Interviewer: Which surface of this Deinococcus IPT/TIG domain-containing protein does the antibody Fv cover? The target sequence is: MLLALGCALGLASCAPTITPTAPPAPVIDSGGADLRLDMQSGAQVISFKAGAQAALATTLTLTGNGLAVNDKSCTAQGQQIVCTLPTISATKTYVLPSRGVSKVTASYSRADGKTYTLTAP

The starting heavy chain (HC) and light chain (LC), each numbered sequentially, are: VH: QVQLVQSGAEVKKPGSSVKVSCKASGGGLYEYEISWVRQAPGQGLEWMGGIYPLVDKKNYAQKFQGRVTITADESTSTAYMELSSLRSEDTAVYYCARMGEQAVYYYFNYWGRGTLVTVSS VL: DIQMTQSPSTLSASVGDRVTITCRASEGIKDFLAWYQQKPGKAPKLLIYKANKLQSGVPSRFSGSRSGTEFTLTISSLQPDDFATYYCQQDYSDTYTFGGGTKVEIK

Co-folded model of the target and the binder:
């Protein structure tokens, strides 16, 4: 019996030593979209899937070493590659083969006007 | 050190089909765009179509729609181009070409040596 | 498909000459234009990509430029190794079309 009775030395009930319940971790609202950085057939693939609503003004920022991507939406910007995607219809996935990526960040909006951010891995 | 090795010359009769292979060595094939380009005797280069195997994307020139089929086999690092309903004007050298590895690339840096296909009665 | 109109079709020049070859796209293609060199019996060789970027190992006498939908390949001082046929290619669309070619011949 763990009566961790952190009994207050004043005869108070030991309930005060009960470890406070930490608040729930904040839920990250991706806006329903999903961003993945996976290996597929020996190659690196980024996938961005819109949720129940279309993803507007979607920007992917690729960070890593020896970055390469064969996609016309992408432009080298210093040490990073930045890709400006077309509108992605609800539930549809945009697939971006790549190399050398260690981190990808997506920023997009929905019809509600809010901006959502995701990071992969 | 990337080499694209194509199958040997072929002589075909009108109305038949030809399937030309392109094997990559010294580098990958599946994660890159592969194109097929032909050149009739004394004529210019003519893009026929291409495949991006990793994302299962194929595109064909309008002229060849319905007659050309381009495929790739990951296990053998080989791309194929099949042209059906051959005519005498299909006599040409057929090249395969692969995209380069540089960051944000838009060009074909590696070429096979070509496969002569002769269509005659 | 985007049409690429290349001119001239044939050009006669001497060693040391400045050579200019033009390619026009039927619609806007941004900088998605490459130049290739081809010698008889050989596969094409990439010279310039993204309109004006020199491929590794290509001599600096080659240069590319763009004005709107017009693209130019320039050889500042023609060398004997430069007698060949040159092709432009757009890679803006998914149907990568070539120009008709320019044969550079010895005068």
């Amino acid at each position: 019996m763990l009566l961790a009775l952190g009994c207050a030395l004043g005869l108070a009930s030991c309930a005060p030593t009960i470890t406070p319940t930490a608040p729930p971790a904040p839920v990250i609202d991706s806006g329903g979209a999903d961003l993945r950085l996976d290996m597929q057939s020996g190659a690196q693939v980024i996938s961005f899937k819109a949720g129940a609503q279309a993803a507007l003004a979607t920007t992917l920022t690729l960070t890593g070493n020896g970055l390469a991507v064969n996609d016309k939406s992408c432009t080298a910007q210093g040490q990073q590659i930045v890709c400006t995607l077309p509108t992605i219809s609800a539930t549809k996935t945009y697939v971006l083969p790549s190399r050398g990526v260690s981190k990808v960040t997506a920023s997009y909006s929905r019809a509600d006007g809010k901006t959502y951010t995701l990071t992969a891995p | 050190q990337v080499q694209l090795v194509q199958s040997g010359a072929e002589v075909k009769k009108p109305g038949s089909s030809v399937k030309v292979s392109c094997k990559a060595s010294g580098g990958g094939l599946y994660e890159y765009e592969i194109s097929w380009v032909r050149q009739a005797p004394g004529q210019g280069l003519e893009w026929m179509g291409g495949i991006y195997p990793l994302v299962d994307k194929k595109n064909y020139a309008q002229k060849f729609q319905g007659r050309v089929t381009i495929t790739a086999d990951e296990s053998t690092s080989t791309a194929y181009m099949e042209l059906s309903s051959l005519r005498s004007e299909d006599t040409a050298v057929y090249y395969c070409a692969r995209m380069g590895e540089q960051a944000v690339y838009y060009y074909f840096n590696y070429w096979g040596r070509g496969t002569l296909v002769t269509v005659s009665s | 498909d985007i049409q690429m109109t290349q001119s001239p079709s044939t050009l006669s020049a001497s060693v040391g000459d400045r050579v200019t070859i033009t390619c026009r796209a039927s619609e806007g293609i941004k900088d998605f234009l490459a130049w290739y060199q081809q010698k008889p019996g050989k596969a094409p060789k990439l010279l310039i990509y993204k309109a004006n970027k020199l491929q590794s190992g290509v001599p600096s006498r080659f240069s590319g430029s763009r004005s709107g939908t017009e693209f130019t390949l320039t050889i500042s001082s023609l060398q004997p190794d430069d007698f060949a046929t040159y092709y432009c290619q757009q890679d803006y669309s998914d149907t990568y079309t070539f120009g008709g070619g320019t044969k550079v011949e010895i005068k």

Designer: It covers a patch of strands and loops. The first two HC binding loops lie over target Q40, S41, A43, V45, V95, P97 and R99. The third, CDR-H3, reaches R99 and a region running from V69 to I81, while the LC meets target K72. Every structure here is computed, and each swap's effect is inferred from those predictions rather than measured.

Interviewer: Start with HC Y32→F + Y106→K. Y32 hydrogen-bonds to target R99 and rests against it, and Y106 lies on target D71 and K72.

Designer: The pair is predicted to be deleterious, and the model cannot place the binder reliably. Phenylalanine lacks the hydroxyl for bonding to R99, and lysine may be repelled by K72, but either swap could be responsible. The starting sequence remains the working design.

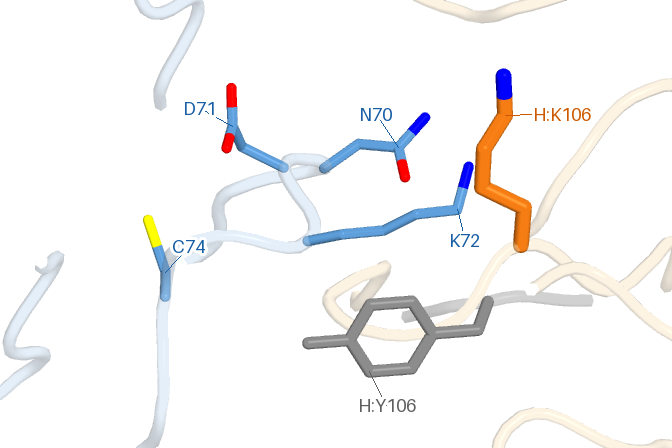
HC Y106→K is overlaid on the earlier pose near target N70, D71, K72 and C74, with the old side chain gray, the new one orange and the target blue. Dashes in these pictures mark polar contacts in a single prediction; the text goes by what most predictions agree on, which may be fewer bonds.

Interviewer: What about HC E101→Q + Y106→L? E101 has a hydrogen bond with target R99 that involves backbone, and Y106 again starts on D71 and K72.

Designer: This is predicted to be strongly beneficial, and it becomes the working design. Q101 sits against target A68, and L106 and HC Y52 against target N70. HC V104 gives up its backbone pairing with target V69, while HC A103 now pairs with the backbone of L67 and V69. The salt bridge from LC D94 to target K72 disappears. A neutral amide and a smaller side chain may let the loop settle differently, though this trial cannot divide the credit.

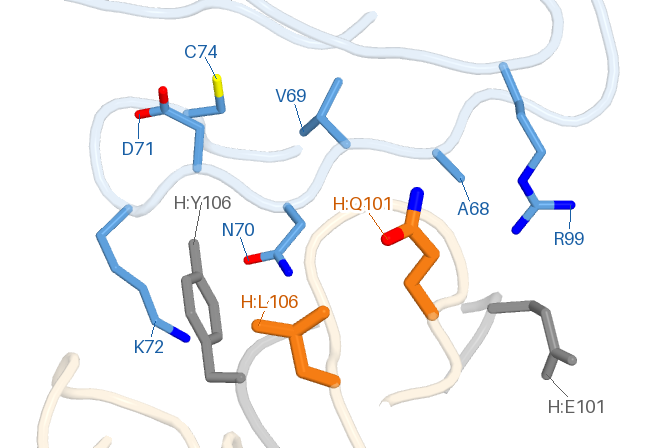
HC E101→Q + Y106→L appear with target A68, N70, K72 and R99.

Interviewer: HC Y105 has no consistent contact with the target. What does Y105→P do?

Designer: The predicted effect is strongly deleterious. Proline touches target L67 and A68, but the binder shifts. HC E31 gains a salt bridge to target R99, while HC E33 and Y52 let go of target N70 and Q101 leaves A68. Proline's constrained backbone probably distorts the loop, so we keep tyrosine.

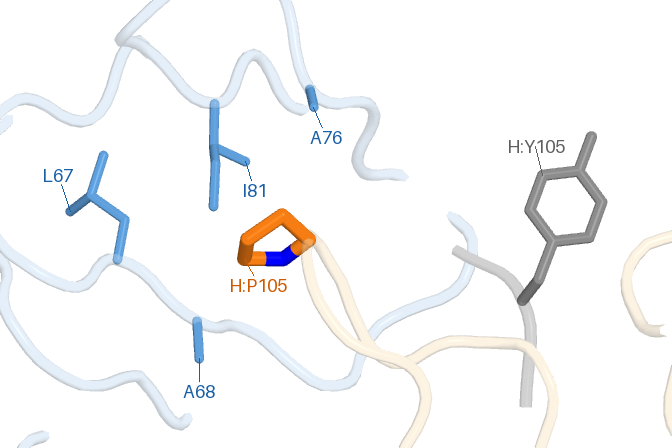
HC Y105→P is shown by target L67, A68, A76 and I81, with the old binder overlaid on the new pose.

Interviewer: Take HC A103→G, where the alanine's backbone hydrogen-bonds to that of target L67 and V69.

Designer: Removing the methyl is predicted to be beneficial, and glycine joins the working design. The backbone bonds are unchanged, so the contacts don't explain the gain. Glycine may simply adopt the required shape more easily.

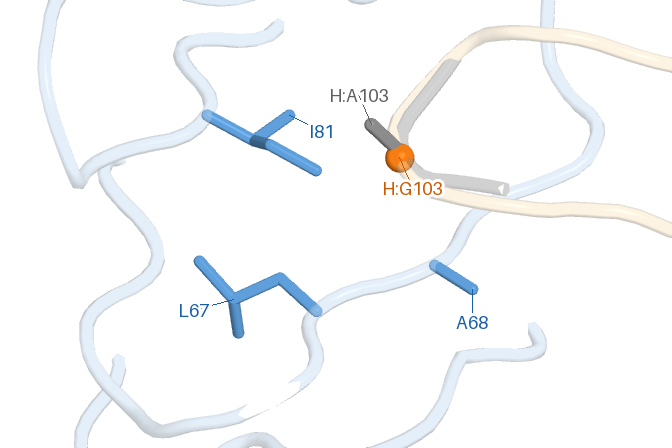
HC A103→G is drawn beside target L67, A68 and I81.

Interviewer: HC L106 rests on target N70. How does L106→F fare?

Designer: It comes out as deleterious in the prediction. The ring reaches target A68, V69, N70 and R99, but the binder moves, HC G103 loses its backbone pairing and HC V104 leaves target C74. The wider contact seems to come at the cost of the loop's seating, and leucine stays.

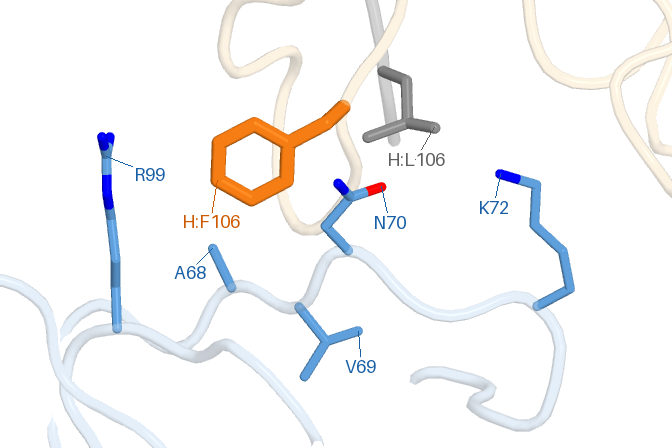
HC L106→F is shown with target A68, V69, N70 and R99.

Interviewer: Consider HC E31→Q + V104→F. E31 touches target A43, and V104 nestles against target C74, T75 and I81.

Designer: Together they are predicted to be strongly deleterious, with no dependable binding arrangement. Phenylalanine may be too big for the valine's niche, although the lost charge at HC 31 could also matter. Neither is kept.

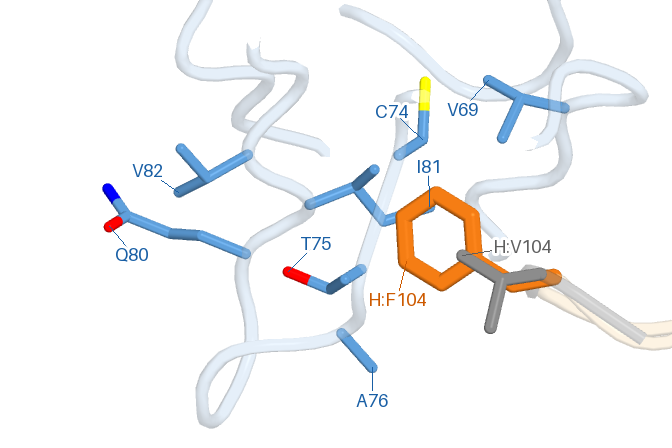
HC V104→F is overlaid on the earlier pose near target C74, T75 and I81.

Interviewer: And HC Q101→E? The glutamine now lies against target A68 and V69 and has a hydrogen bond with R99 involving backbone.

Designer: Restoring glutamate is predicted to be strongly deleterious. It only grazes A68 and R99, and HC E33 and Y52 lose target N70. This isolates the value of glutamine in the working design, which retains it. An acid might look attractive near arginine, but holding a charge against small nonpolar residues probably costs too much.

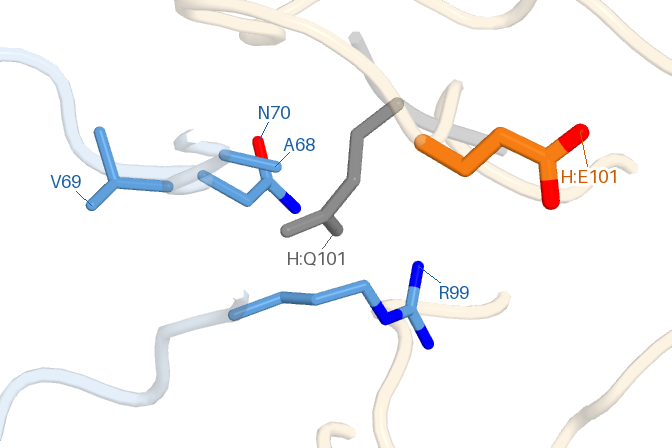
HC Q101→E appears among target A68, V69, N70 and R99.

Interviewer: What happens with HC G103→I + L106→F? G103 pairs with the backbone of target L67 and V69, and L106 contacts N70.

Designer: A strongly deleterious result is predicted, with no trustworthy placement, so both are dropped. F106 is already unfavorable alone, and branched isoleucine may add crowding where the backbones meet.

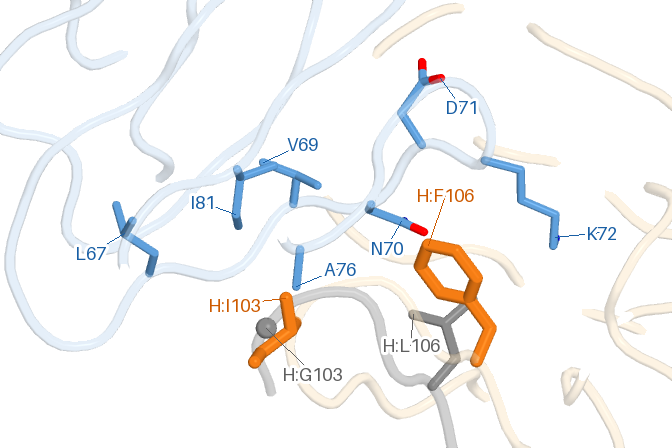
HC G103→I + L106→F are shown with target L67, V69, N70 and I81.

Interviewer: HC Y52 spans target N70 and P97. What about Y52→E?

Designer: That swap is predicted to be strongly deleterious as well, and the binder's position becomes uncertain. An aromatic ring offers a broad face to proline and asparagine, which a flexible, charged glutamate probably cannot replace. Tyrosine stays.

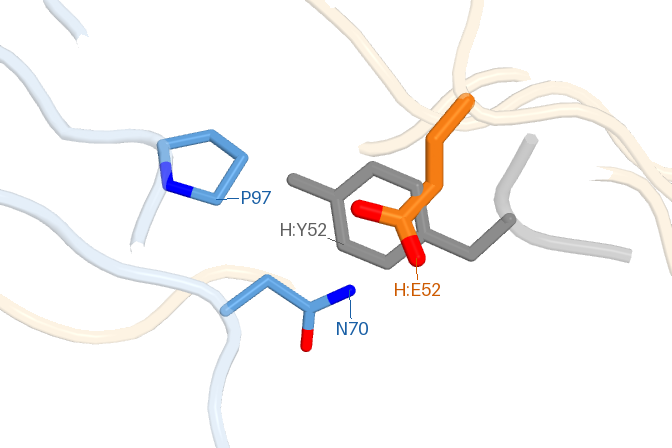
HC Y52→E is drawn with target N70 and P97.

Interviewer: Suppose we take HC G103→L alone, starting from glycine's backbone bonds to target L67 and V69.

Designer: The prediction is strongly deleterious. Those bonds survive, and leucine adds contact with target L67, A76 and I81, but HC V104 loses I81. The new side chain may be competing with its neighbor for room, and it isn't adopted.

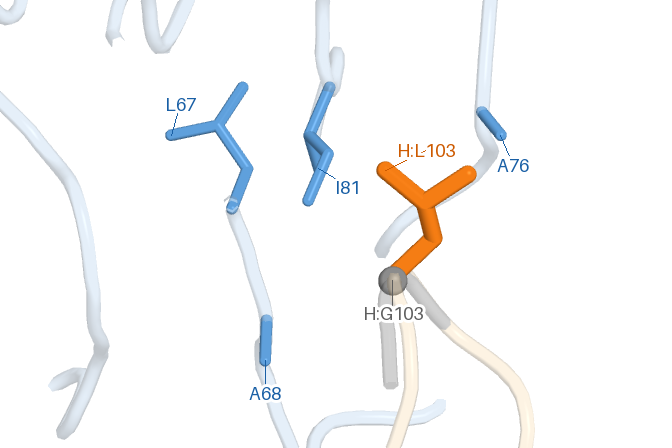
HC G103→L sits near target L67, A68, A76 and I81.

Interviewer: How does HC G103→T compare, at that same backbone pairing?

Designer: Threonine is predicted to be deleterious, though less so than leucine. The pairing holds, and HC Y30 and E74 even pick up target S41, so the contacts offer no clear explanation. Since glycine also beats alanine, I infer that the position prefers no side chain, and we keep glycine.

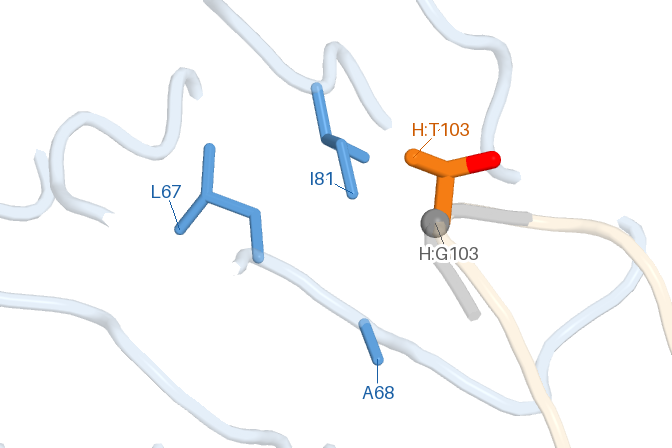
HC G103→T is shown beside target L67, A68 and I81.

Interviewer: Now take HC G103→L + LC D94→Q. G103 has its backbone bonds to target L67 and V69, and D94 only brushes target K72.

Designer: Against the working design, the combination is predicted to be deleterious. Leucine keeps the bonds and again touches target L67, A76 and I81. Q94 settles against K72, while HC V55 loses target V95. The setback is smaller than with leucine alone, so Q94 may compensate in part, but it has no trial by itself. Neither goes forward.

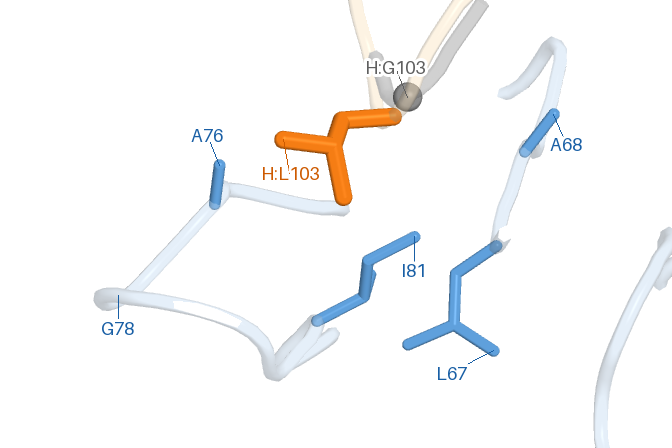
HC G103→L appears with target L67, A76, G78 and I81.

Interviewer: What of HC V104→L + L106→M? V104 contacts target C74, T75 and I81, and L106 contacts N70.

Designer: These conservative swaps are predicted to be strongly deleterious. Each new residue keeps the same partners, yet HC Y52 loses target N70 and HC V55 loses V95. Longer side chains may nudge the neighboring loop out of place, though I can't say which swap is responsible. The working design is unchanged.

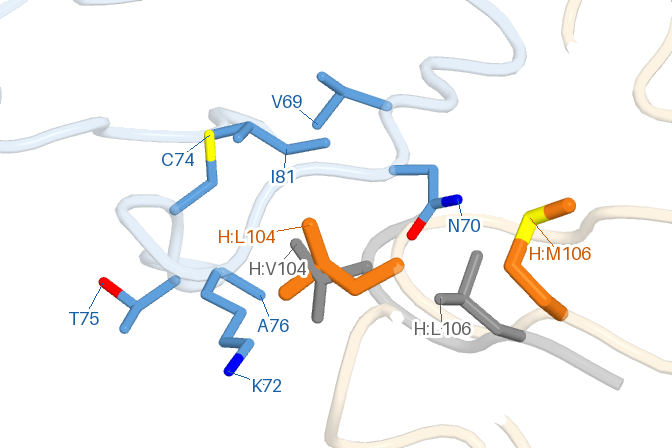
HC V104→L + L106→M are drawn with target N70, C74, T75 and I81.

Interviewer: And HC L106→F + LC Y96→Q? L106 leans on target N70, which Y96 only just reaches.

Designer: Here the predicted outcome is strongly deleterious, and neither is kept. F106 again spreads over target A68, V69, N70 and R99, shifting the binder and breaking HC G103's pairing and V104's contact with target C74. Q96 makes no lasting contact. The result is worse than F106 alone, so Y96 may give support that its light contact doesn't reveal.

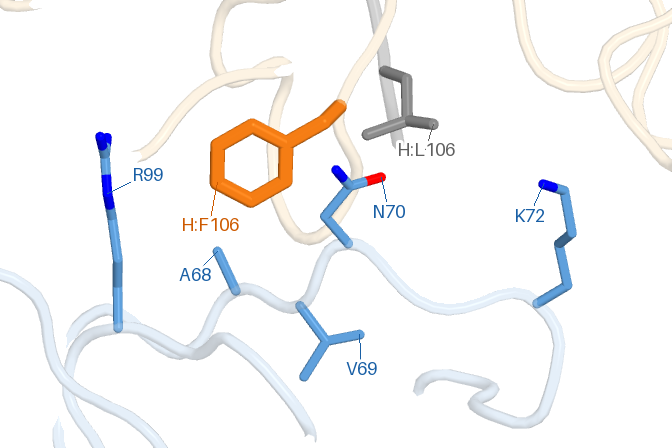
HC L106→F is shown among target A68, V69, N70, K72 and R99.

Interviewer: Which design is best overall?

Designer: The one carrying HC E101→Q + A103→G + Y106→L. It is predicted to be far better than the start, with a confidently modelled interface. Its sequence is: VH: QVQLVQSGAEVKKPGSSVKVSCKASGGGLYEYEISWVRQAPGQGLEWMGGIYPLVDKKNYAQKFQGRVTITADESTSTAYMELSSLRSEDTAVYYCARMGQQGVYLYFNYWGRGTLVTVSS VL: DIQMTQSPSTLSASVGDRVTITCRASEGIKDFLAWYQQKPGKAPKLLIYKANKLQSGVPSRFSGSRSGTEFTLTISSLQPDDFATYYCQQDYSDTYTFGGGTKVEIK

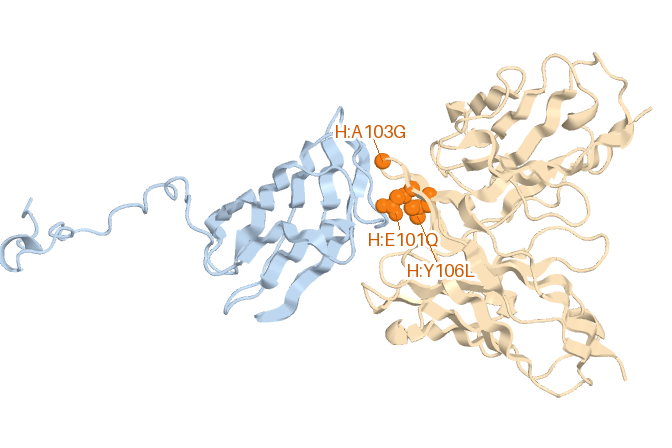
The whole final complex shows the target in pale blue, the binder in pale orange and the changed side chains as orange spheres.

Interviewer: What does this target want from a binder?

Designer: The predictions favor a CDR-H3 that lies backbone to backbone with target L67 and V69, with glycine at HC 103. Around it, they favor neutral glutamine at HC 101 against target A68, V69 and R99, compact valine at HC 104 against C74, T75 and I81, and leucine at HC 106 against N70. Aromatic HC Y52 bridges target N70 and P97, supported by HC E33 bonding to N70 and HC L54 and V55 covering the nonpolar patch around P97.

They disfavor acids at HC 52 and 101, side chains at HC 103, proline at HC 105 and phenylalanine at HC 106. Enlarging HC 104 also looks risky, though it appears only in combinations. Extra contacts are not predicted to pay when they unseat the backbone pairing or loosen the hold on target N70.